The target was a DUF167 domain-containing protein from Elusimicrobiota.

Target sequence, possibly a single domain of the protein: MGQYIKVKVHAGEKKNRFEQLAPDRFEIWVKAPAQEGRANQAVREVLAQALGVPPEQLSLVKGVTSPSKLFLKRG

Starting nanobody (VHH), numbered sequentially along the chain: DVQLVESGGGVVQPGGSLRLSCVASGYIGYMDIVGWYRQAPGKEREKVAHINYRGSTDYADSAKGRFTISRDESKNTVYLQMNSLRPEDTAAYYCRAFDDFFPLDYWGQGTLVTVSS

Folding the sequences together gives this model.
């Protein structure tokens, strides 16, 4: 069974960090620039850390080019 | 853009049952609210039933115990099973998918339900 997680992303920041706003809603800051999926991989890694799961369990399903992103967590 | 298409409305006798379907043209499983509203002639549109992306349901008092909302994610479809129908359930029934985060608000065209002897 999958779980959807909504993430608001701030790219090009000083540090990677996150804030959990609800069980399934996060705000994530990453150092990586917003361009061409660089931030997307960093965001996935930060979210994986926050959830205590391997990054491979997280799929970006909406918002590839948007700061408003939807991830599907497997497992 | 997502389009919502309702079906399953019709004429039924009091005490009867109908199952409404709402097929979405795009993925709506993540939305804060997917559900059913209704509007009888001369009345305001009112909530009937909601289901959120976590599977939690919420029903108007008028629907509790008689109506069941469910969904089939593989078909992008939301259902409203309506049992023990009464004349006061006569209305146009509308599917809605709403999300505050992305912000999105989609409505279907409506399907008419008439409960009469």
């Amino acid at each position: 069974m999958g779980q959807y997680i909504k993430v608001k992303v701030h790219a090009g920041e000083k540090k990677n960090r996150f804030e959990q706003l609800a069980p399934d809603r996060f705000e994530i800051w990453v150092k990586a620039p917003a361009q061409e999926g660089r931030a997307n991989q960093a965001v996935r890694e930060v979210l994986a850390q926050a959830l205590g799961v391997p990054p491979e369990q997280l799929s970006l399903v909406k918002g590839v080019t948007s700061p408003s992103k939807l991830f599907l967590k497997r497992g | 853009d997502v389009q919502l298409v309702e079906s399953g409305g019709g004429v039924v006798q009091p005490g009867g049952s109908l199952r409404l379907s709402c097929v979405a043209s795009g993925y709506i499983g993540y939305m804060d609210i997917v559900g059913w509203y209704r509007q009888a002639p001369g009345k305001e549109r009112e909530k009937v039933a909601h289901i959120n992306y976590r599977g939690s349901t919420d029903y108007a008092d008028s629907a509790k115990g008689r109506f069941t909302i469910s969904r089939d994610e593989s078909k992008n479809t939301v259902y409203l099973q309506m049992n023990s129908l009464r004349p006061e359930d006569t209305a146009a029934y509308y599917c809605r998918a709403f999300d505050d985060f992305f912000p999105l608000d989609y409505w279907g065209q409506g399907t008419l339900v008439t409960v009469s002897s």

Every structure and change in binding described here came from computation, not from observation in the lab.

## Variant 1: F101N and F102E

With F101N and F102E included, the binder was predicted to underperform the starting design. Both substitutions fell in CDR3, where Phe101 had rested against the target's Lys6, Val7, Lys8, Arg25 and Ser68, and Phe102 against its Lys6, Lys62, Ser68, Lys69 and Leu70. The variant could not be placed reliably on the target. Lysine and arginine have long hydrocarbon stems that an aromatic ring can cover, and the polar replacements probably did that job poorly.

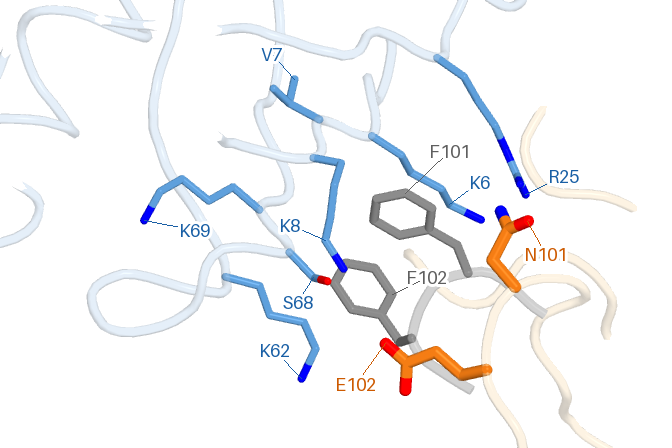
F101N and F102E laid onto the earlier design's pose near the target's Lys6, Lys8 and Lys62, with old side chains in gray, new ones in orange and target residues in blue. Each close-up shows one of several predicted models, with close polar atoms joined by dashes; the text counts only contacts that most of the models share.

## Variant 2: D32E and V34L

The D32E and V34L variant's affinity was estimated to be higher than that of the starting design. In CDR1, Asp32 had formed a salt bridge with the target's Lys6, whereas the longer Glu32 paired with its Arg25. The binder's Asp100 also gained a bridge to Arg25, while position 34 made no lasting target contact as either valine or leucine. The new charge pairing may have helped, though neither substitution was tested alone. Both were carried forward.

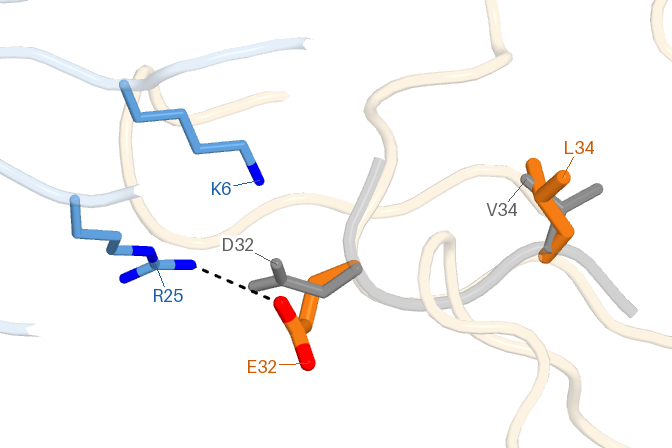
D32E and V34L, shown with the target's Lys6 and Arg25.

## Variant 3: Y53N and F101E

After Y53N and F101E, predicted binding deteriorated sharply from the best design so far. Tyr53, in CDR2, had lain against the target's Lys6 and Asp24 and hydrogen-bonded to the latter, while Phe101 had covered the target strand from Lys6 to Lys8. No dependable model of the complex emerged. Removing aromatic rings from two loops at once plausibly cost too much contact surface.

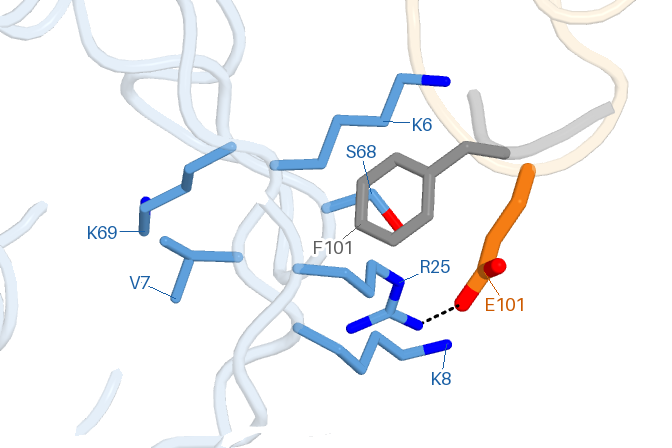
The F101E substitution among the target's Lys6, Val7, Lys8 and Arg25.

## Variant 4: Y53L

With Y53L, the binder was expected to hold the target less avidly than the best design so far. Leucine has no hydroxyl to offer the target's Asp24, and it only grazed Lys6. Next door, the binder's Arg54 lost its salt bridge to Asp24. CDR3 shifted too: Phe101 traded the target's Ser68 for Leu21, Pro103 picked up Ser68, and Phe102 left Lys62. In this design, the tyrosine seemed to help steady the wider interface.

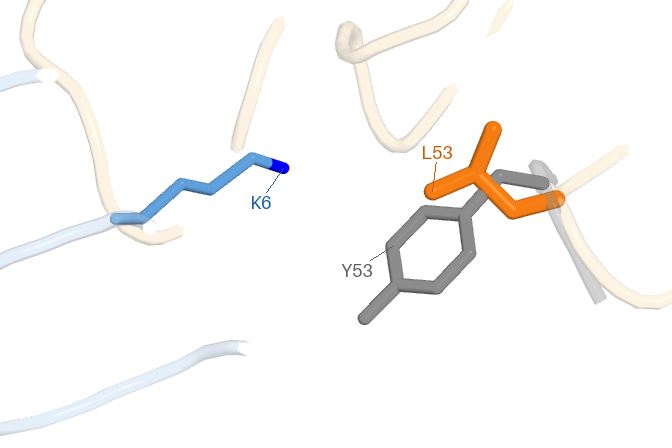
Y53L beside the target's Lys6, with the old binder laid onto the new pose.

## Variant 5: G29Y

Carrying G29Y, the binder was predicted to fall short of the best design so far. Gly29, in CDR1, had just brushed the target's Tyr4, and the new ring found no steady partner. The binder's Tyr27 gained contact with the target's Lys62 and Leu70, and Asp99 settled against Lys6. However, its Tyr30 lost Leu70, and Tyr53 lost both its hydrogen bond and its packing with Asp24. Those losses apparently outweighed the gains.

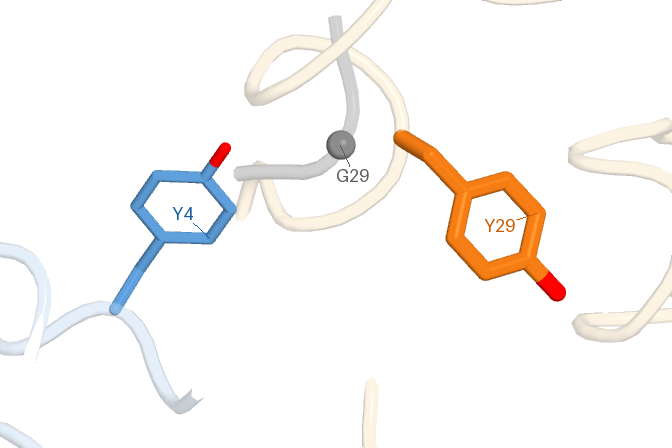
G29Y, shown with the target's Tyr4.

## Variant 6: F101D

The F101D variant's affinity was estimated to be far below that of the best design so far. Phe101 had touched the target's Lys6, Val7, Lys8 and Ser68, and with aspartate there, no trustworthy pose was found. An acid might look like a natural partner for those lysines, but this lone substitution suggested that charge could not stand in for the ring's broad nonpolar face.

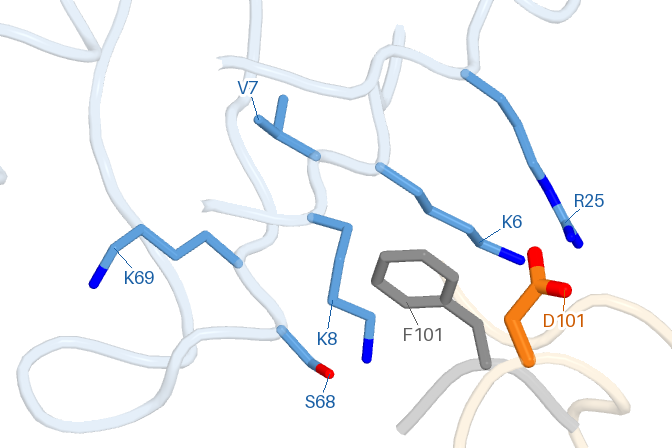
F101D laid onto the earlier design's pose, near the target's Lys6, Val7, Lys8 and Arg25.

## Variant 7: P103K

Modelled binding after P103K improved on the best design so far. Neither proline nor lysine at this CDR3 position kept steady contact with the target, and the binder's Asp100 lost its salt bridge to the target's Arg25. The contacts therefore did not explain the gain. One possibility was that removing proline's backbone constraint let the neighboring phenylalanines settle more comfortably. P103K joined D32E and V34L.

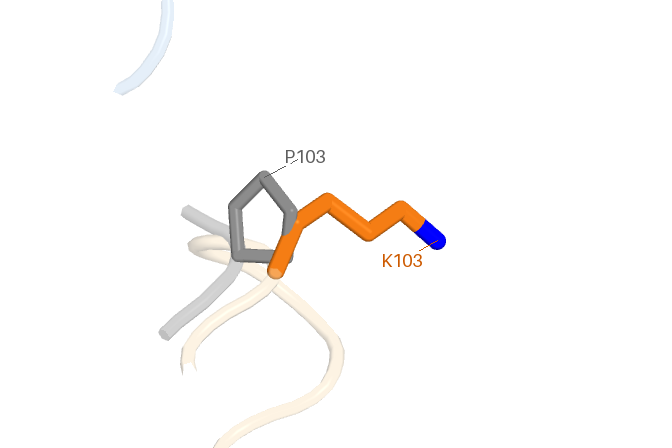
P103K, with no target residue close enough to be drawn.

## Variant 8: F102Y and L104M

With F102Y and L104M, the binder was expected to bind much less avidly than the best design so far. Phe102 had nestled among the target's Lys6, Lys62, Ser68, Lys69 and Leu70, while the binder's Leu104 only skimmed Lys62. The variant had no convincing placement. Tyrosine adds just a hydroxyl, which can be costly to bury in a snug site, but the methionine could also have been responsible.

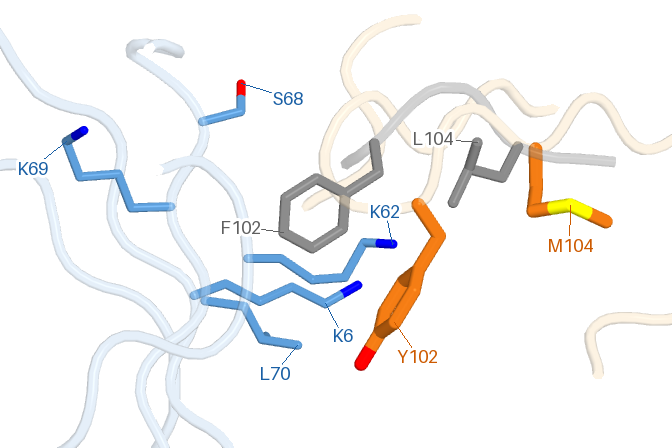
F102Y and L104M, shown with the target's Lys6, Lys62, Ser68, Lys69 and Leu70.

## Variant 9: Y27M and F98R

Once Y27M and F98R were included, the binder was predicted to outbind the best design so far. In CDR1, Tyr27 had both leaned on the target's Tyr4 and hydrogen-bonded to it. Met27 kept only the nonpolar contact, which suits a flexible side chain beside an aromatic ring. Position 98, in CDR3, had no steady target partner before or after. The hydrogen bond appeared dispensable, but the contacts showed neither why the pair helped nor which substitution mattered. Both were kept.

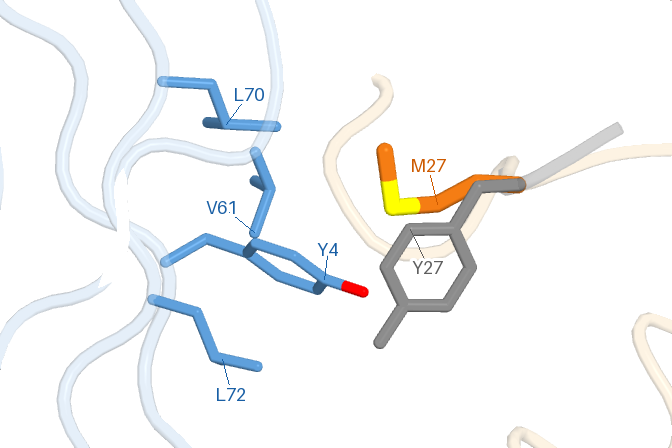
Y27M near the target's Tyr4, Val61, Leu70 and Leu72.

## Variant 10: G29R and D99T

The estimated affinity of the G29R and D99T variant was much lower than that of the best design so far. The binder's Gly29 had made only glancing contact with the target's Tyr4, but Asp99, in CDR3, had formed a salt bridge with Lys6 that neutral threonine cannot make. The complex could not be modelled with confidence. Losing that bridge was a plausible cause, although a bulky, positive arginine in CDR1 may have contributed.

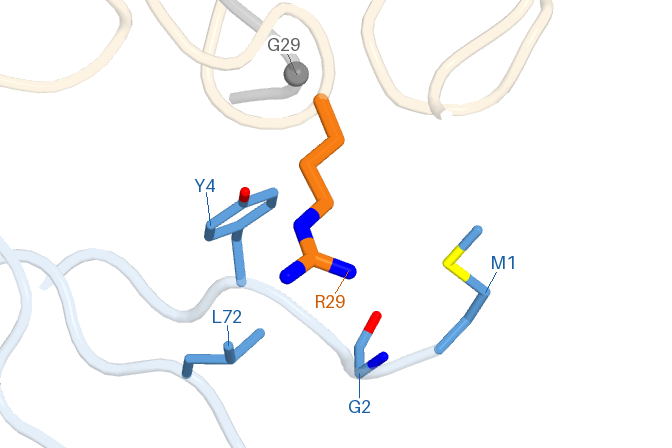
G29R laid onto the earlier design's pose, near the target's Met1, Gly2, Tyr4 and Leu72.

## Variant 11: Y53N and F101Q

Following Y53N and F101Q, computed binding fell steeply from the best design so far. The binder's Tyr53 had gripped the target's Asp24, and Phe101 had spanned Lys6, Val7, Lys8, Arg25 and Ser68. With amides at both positions, no reliable pose remained. Neutral glutamine did not rescue what glutamate had shown in variant 3, suggesting that the missing rings mattered more than the charge.

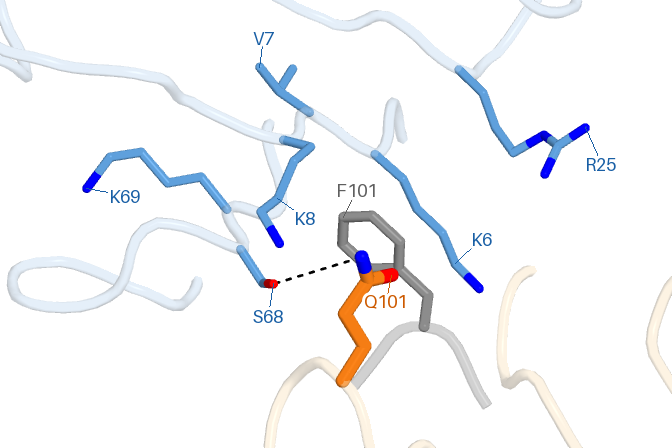
The F101Q substitution among the target's Lys6, Val7, Lys8 and Arg25.

## Variant 12: Y30F and L104N

With Y30F and L104N, the binder was expected to hold on far more weakly than the best design so far. Tyr30, in CDR1, had contacted the target's Tyr4, Lys6, Lys62 and Leu70 and made a backbone hydrogen bond to Lys6. The variant adopted a different pose, in which Phe30 retained only Lys62 and Leu70, and Asn104 lacked the leucine's faint contact with Lys62. Either the missing hydroxyl or the polar residue in CDR3 could have prompted the move.

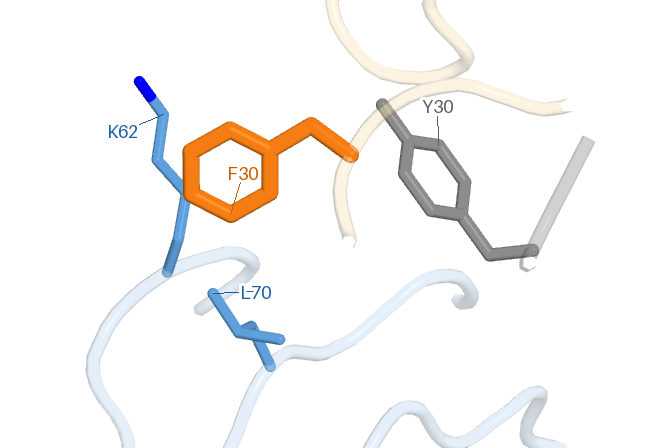
Y30F beside the target's Lys62 and Leu70, with the old binder laid onto the new pose.

## Variant 13: Y53L

With Y53L in place, the binder was predicted to track the best design so far closely. Leu53 gave up the hydrogen bond to the target's Asp24 and sat only loosely by Lys6 and Asp24, while the binder's Met27 slipped off Tyr4. Unlike in variant 4, however, Arg54 kept its salt bridge to Asp24. That may explain why the same substitution was tolerated in a design that now carried P103K, Y27M and F98R. It brought no gain, so Tyr53 stayed.

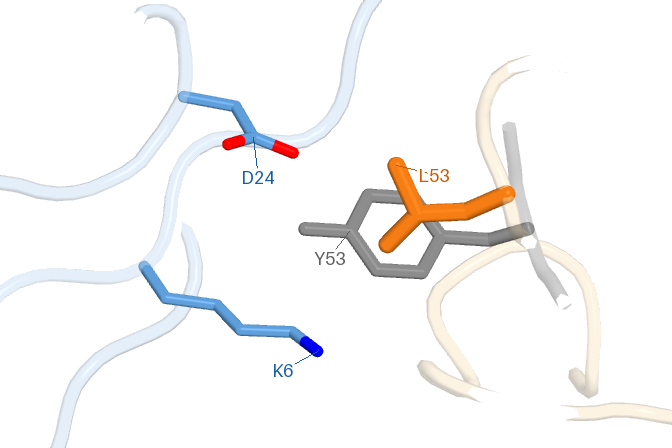
Y53L, shown with the target's Lys6 and Asp24.

## Variant 14: F101L

Affinity for the F101L variant was estimated to be far lower than for the best design so far. Phe101's contacts with the target's Lys6, Val7, Lys8, Arg25 and Ser68 gave way to an uncertain pose. Leucine is hydrophobic, so greasiness alone seemed insufficient. Together with the polar replacements, this pointed to a need for the size and flat shape of the ring.

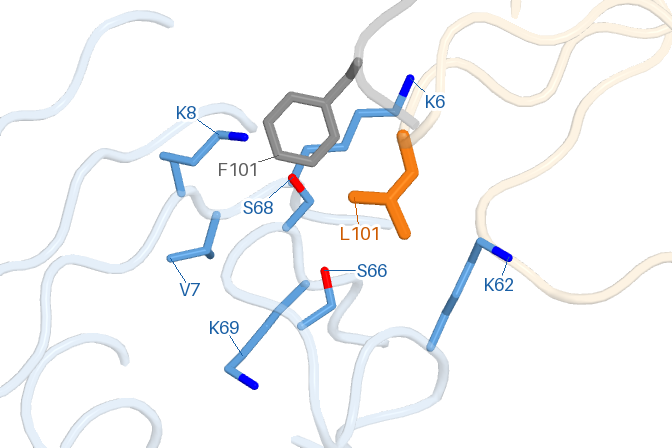
F101L laid onto the earlier design's pose, near the target's Lys6, Val7, Lys8 and Ser68.

## Variant 15: Y30R and Y53F

Predicted binding after Y30R and Y53F was much poorer than in the best design so far, and no credible pose was obtained. Arg30 put a positive charge where the binder's tyrosine had touched the target's Lys6 and Lys62, while Phe53 lacked the hydroxyl for bonding to Asp24. Since this design had tolerated leucine at position 53, the arginine was the likelier cause, though it was not tested alone.

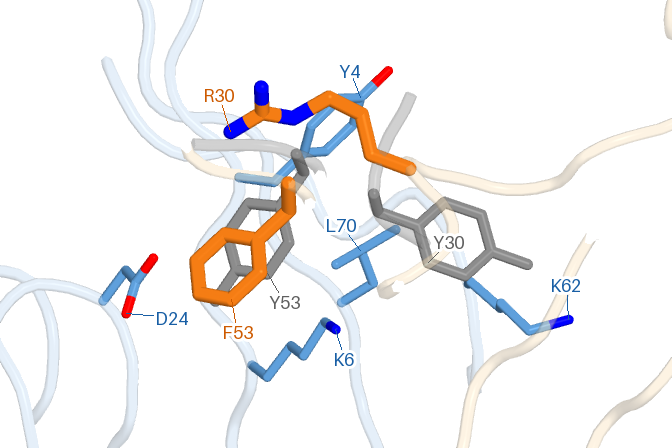
Y30R and Y53F laid onto the earlier design's pose, near the target's Tyr4, Lys6, Asp24 and Lys62.

## Variant 16: Y30W and Y53W

With Y30W and Y53W, the binder was expected to bind far less avidly than the best design so far. Trp30 kept the target's Tyr4, Lys62 and Leu70 and the backbone hydrogen bond to Lys6, but no longer packed against that lysine. Trp53 still touched Asp24 without hydrogen-bonding to it, and the binder's Arg54 lost its salt bridge there. The larger rings may have disturbed the fit at both sites.

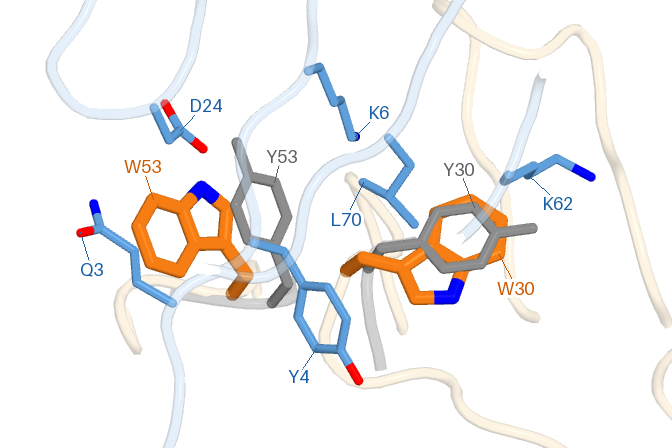
Y30W and Y53W, shown with the target's Tyr4, Lys6, Asp24, Lys62 and Leu70.

## Variant 17: G29W

Carrying G29W, the binder was predicted to roughly match the best design so far. Like the glycine, Trp29 only brushed the target's Tyr4, and the binder's Met27 lost its contact with that residue. The position could evidently hold a large ring in this design, so bulk alone was unlikely to explain G29Y's earlier result. The tryptophan added no firm contact and was not kept.

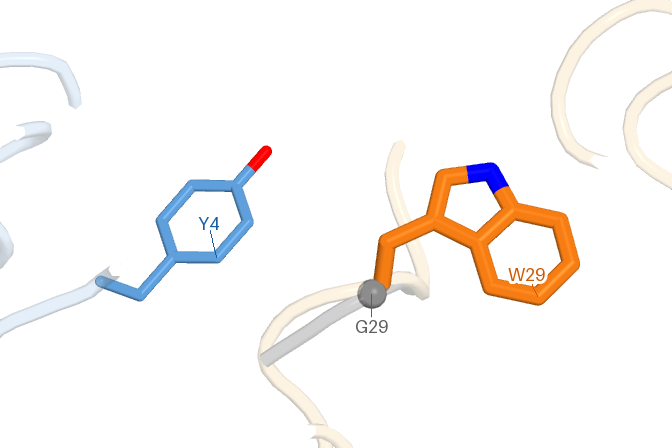
G29W, shown with the target's Tyr4.

## What the target wanted from a binder

The best design overall was variant 9, which carried Y27M, D32E, V34L, F98R and P103K and was predicted to bind far better than the starting nanobody.

Final sequence: DVQLVESGGGVVQPGGSLRLSCVASGMIGYMEILGWYRQAPGKEREKVAHINYRGSTDYADSAKGRFTISRDESKNTVYLQMNSLRPEDTAAYYCRARDDFFKLDYWGQGTLVTVSS

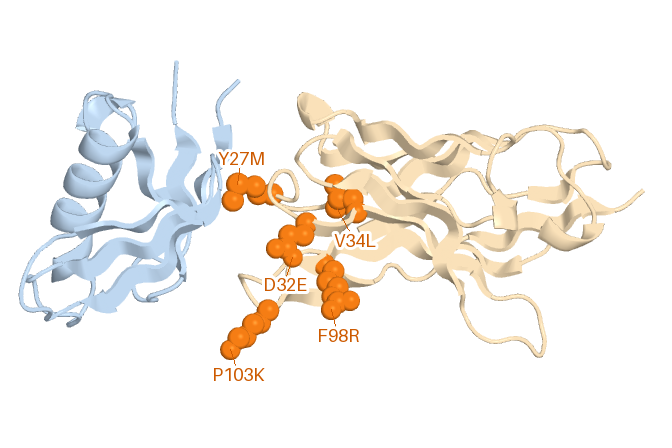
The whole final complex, with the target in pale blue, the binder in pale orange and side chains that differ from the start as orange spheres.

The predictions favored aromatic rings laid across the target's lysine-rich strands. In the confidently modelled final complex, the binder's Phe101 covered the target's Lys6, Val7, Lys8, Arg25 and Ser68, and Phe102 covered Lys6, Lys62, Ser68, Lys69 and Leu70. The binder's Tyr30 joined them, touching Tyr4, Lys6, Lys62 and Leu70 and forming a backbone hydrogen bond to Lys6. The case for phenylalanine at 101 was strongest, since single substitutions isolated it. Replacements at 30 and 102 also fared poorly, but always came in pairs.

Around that core, the models favored an acid at binder position 99 for the target's Lys6, a basic side chain at 54 for its Asp24, and tyrosine at 53 to hydrogen-bond with Asp24, although leucine was tolerated there in the later design. Methionine at 27 sufficed against the target's Tyr4. The retained residues at 32, 34, 98 and 103 made no steady target contact in the final model, so any benefit from them was probably indirect.

The predictions argued against trading the central rings for acids just because the target surface was basic, against treating leucine as a stand-in for Phe101, and against substitutions that loosened the Arg54 bridge to the target's Asp24. Extra bulk at binder position 29 offered no predicted advantage.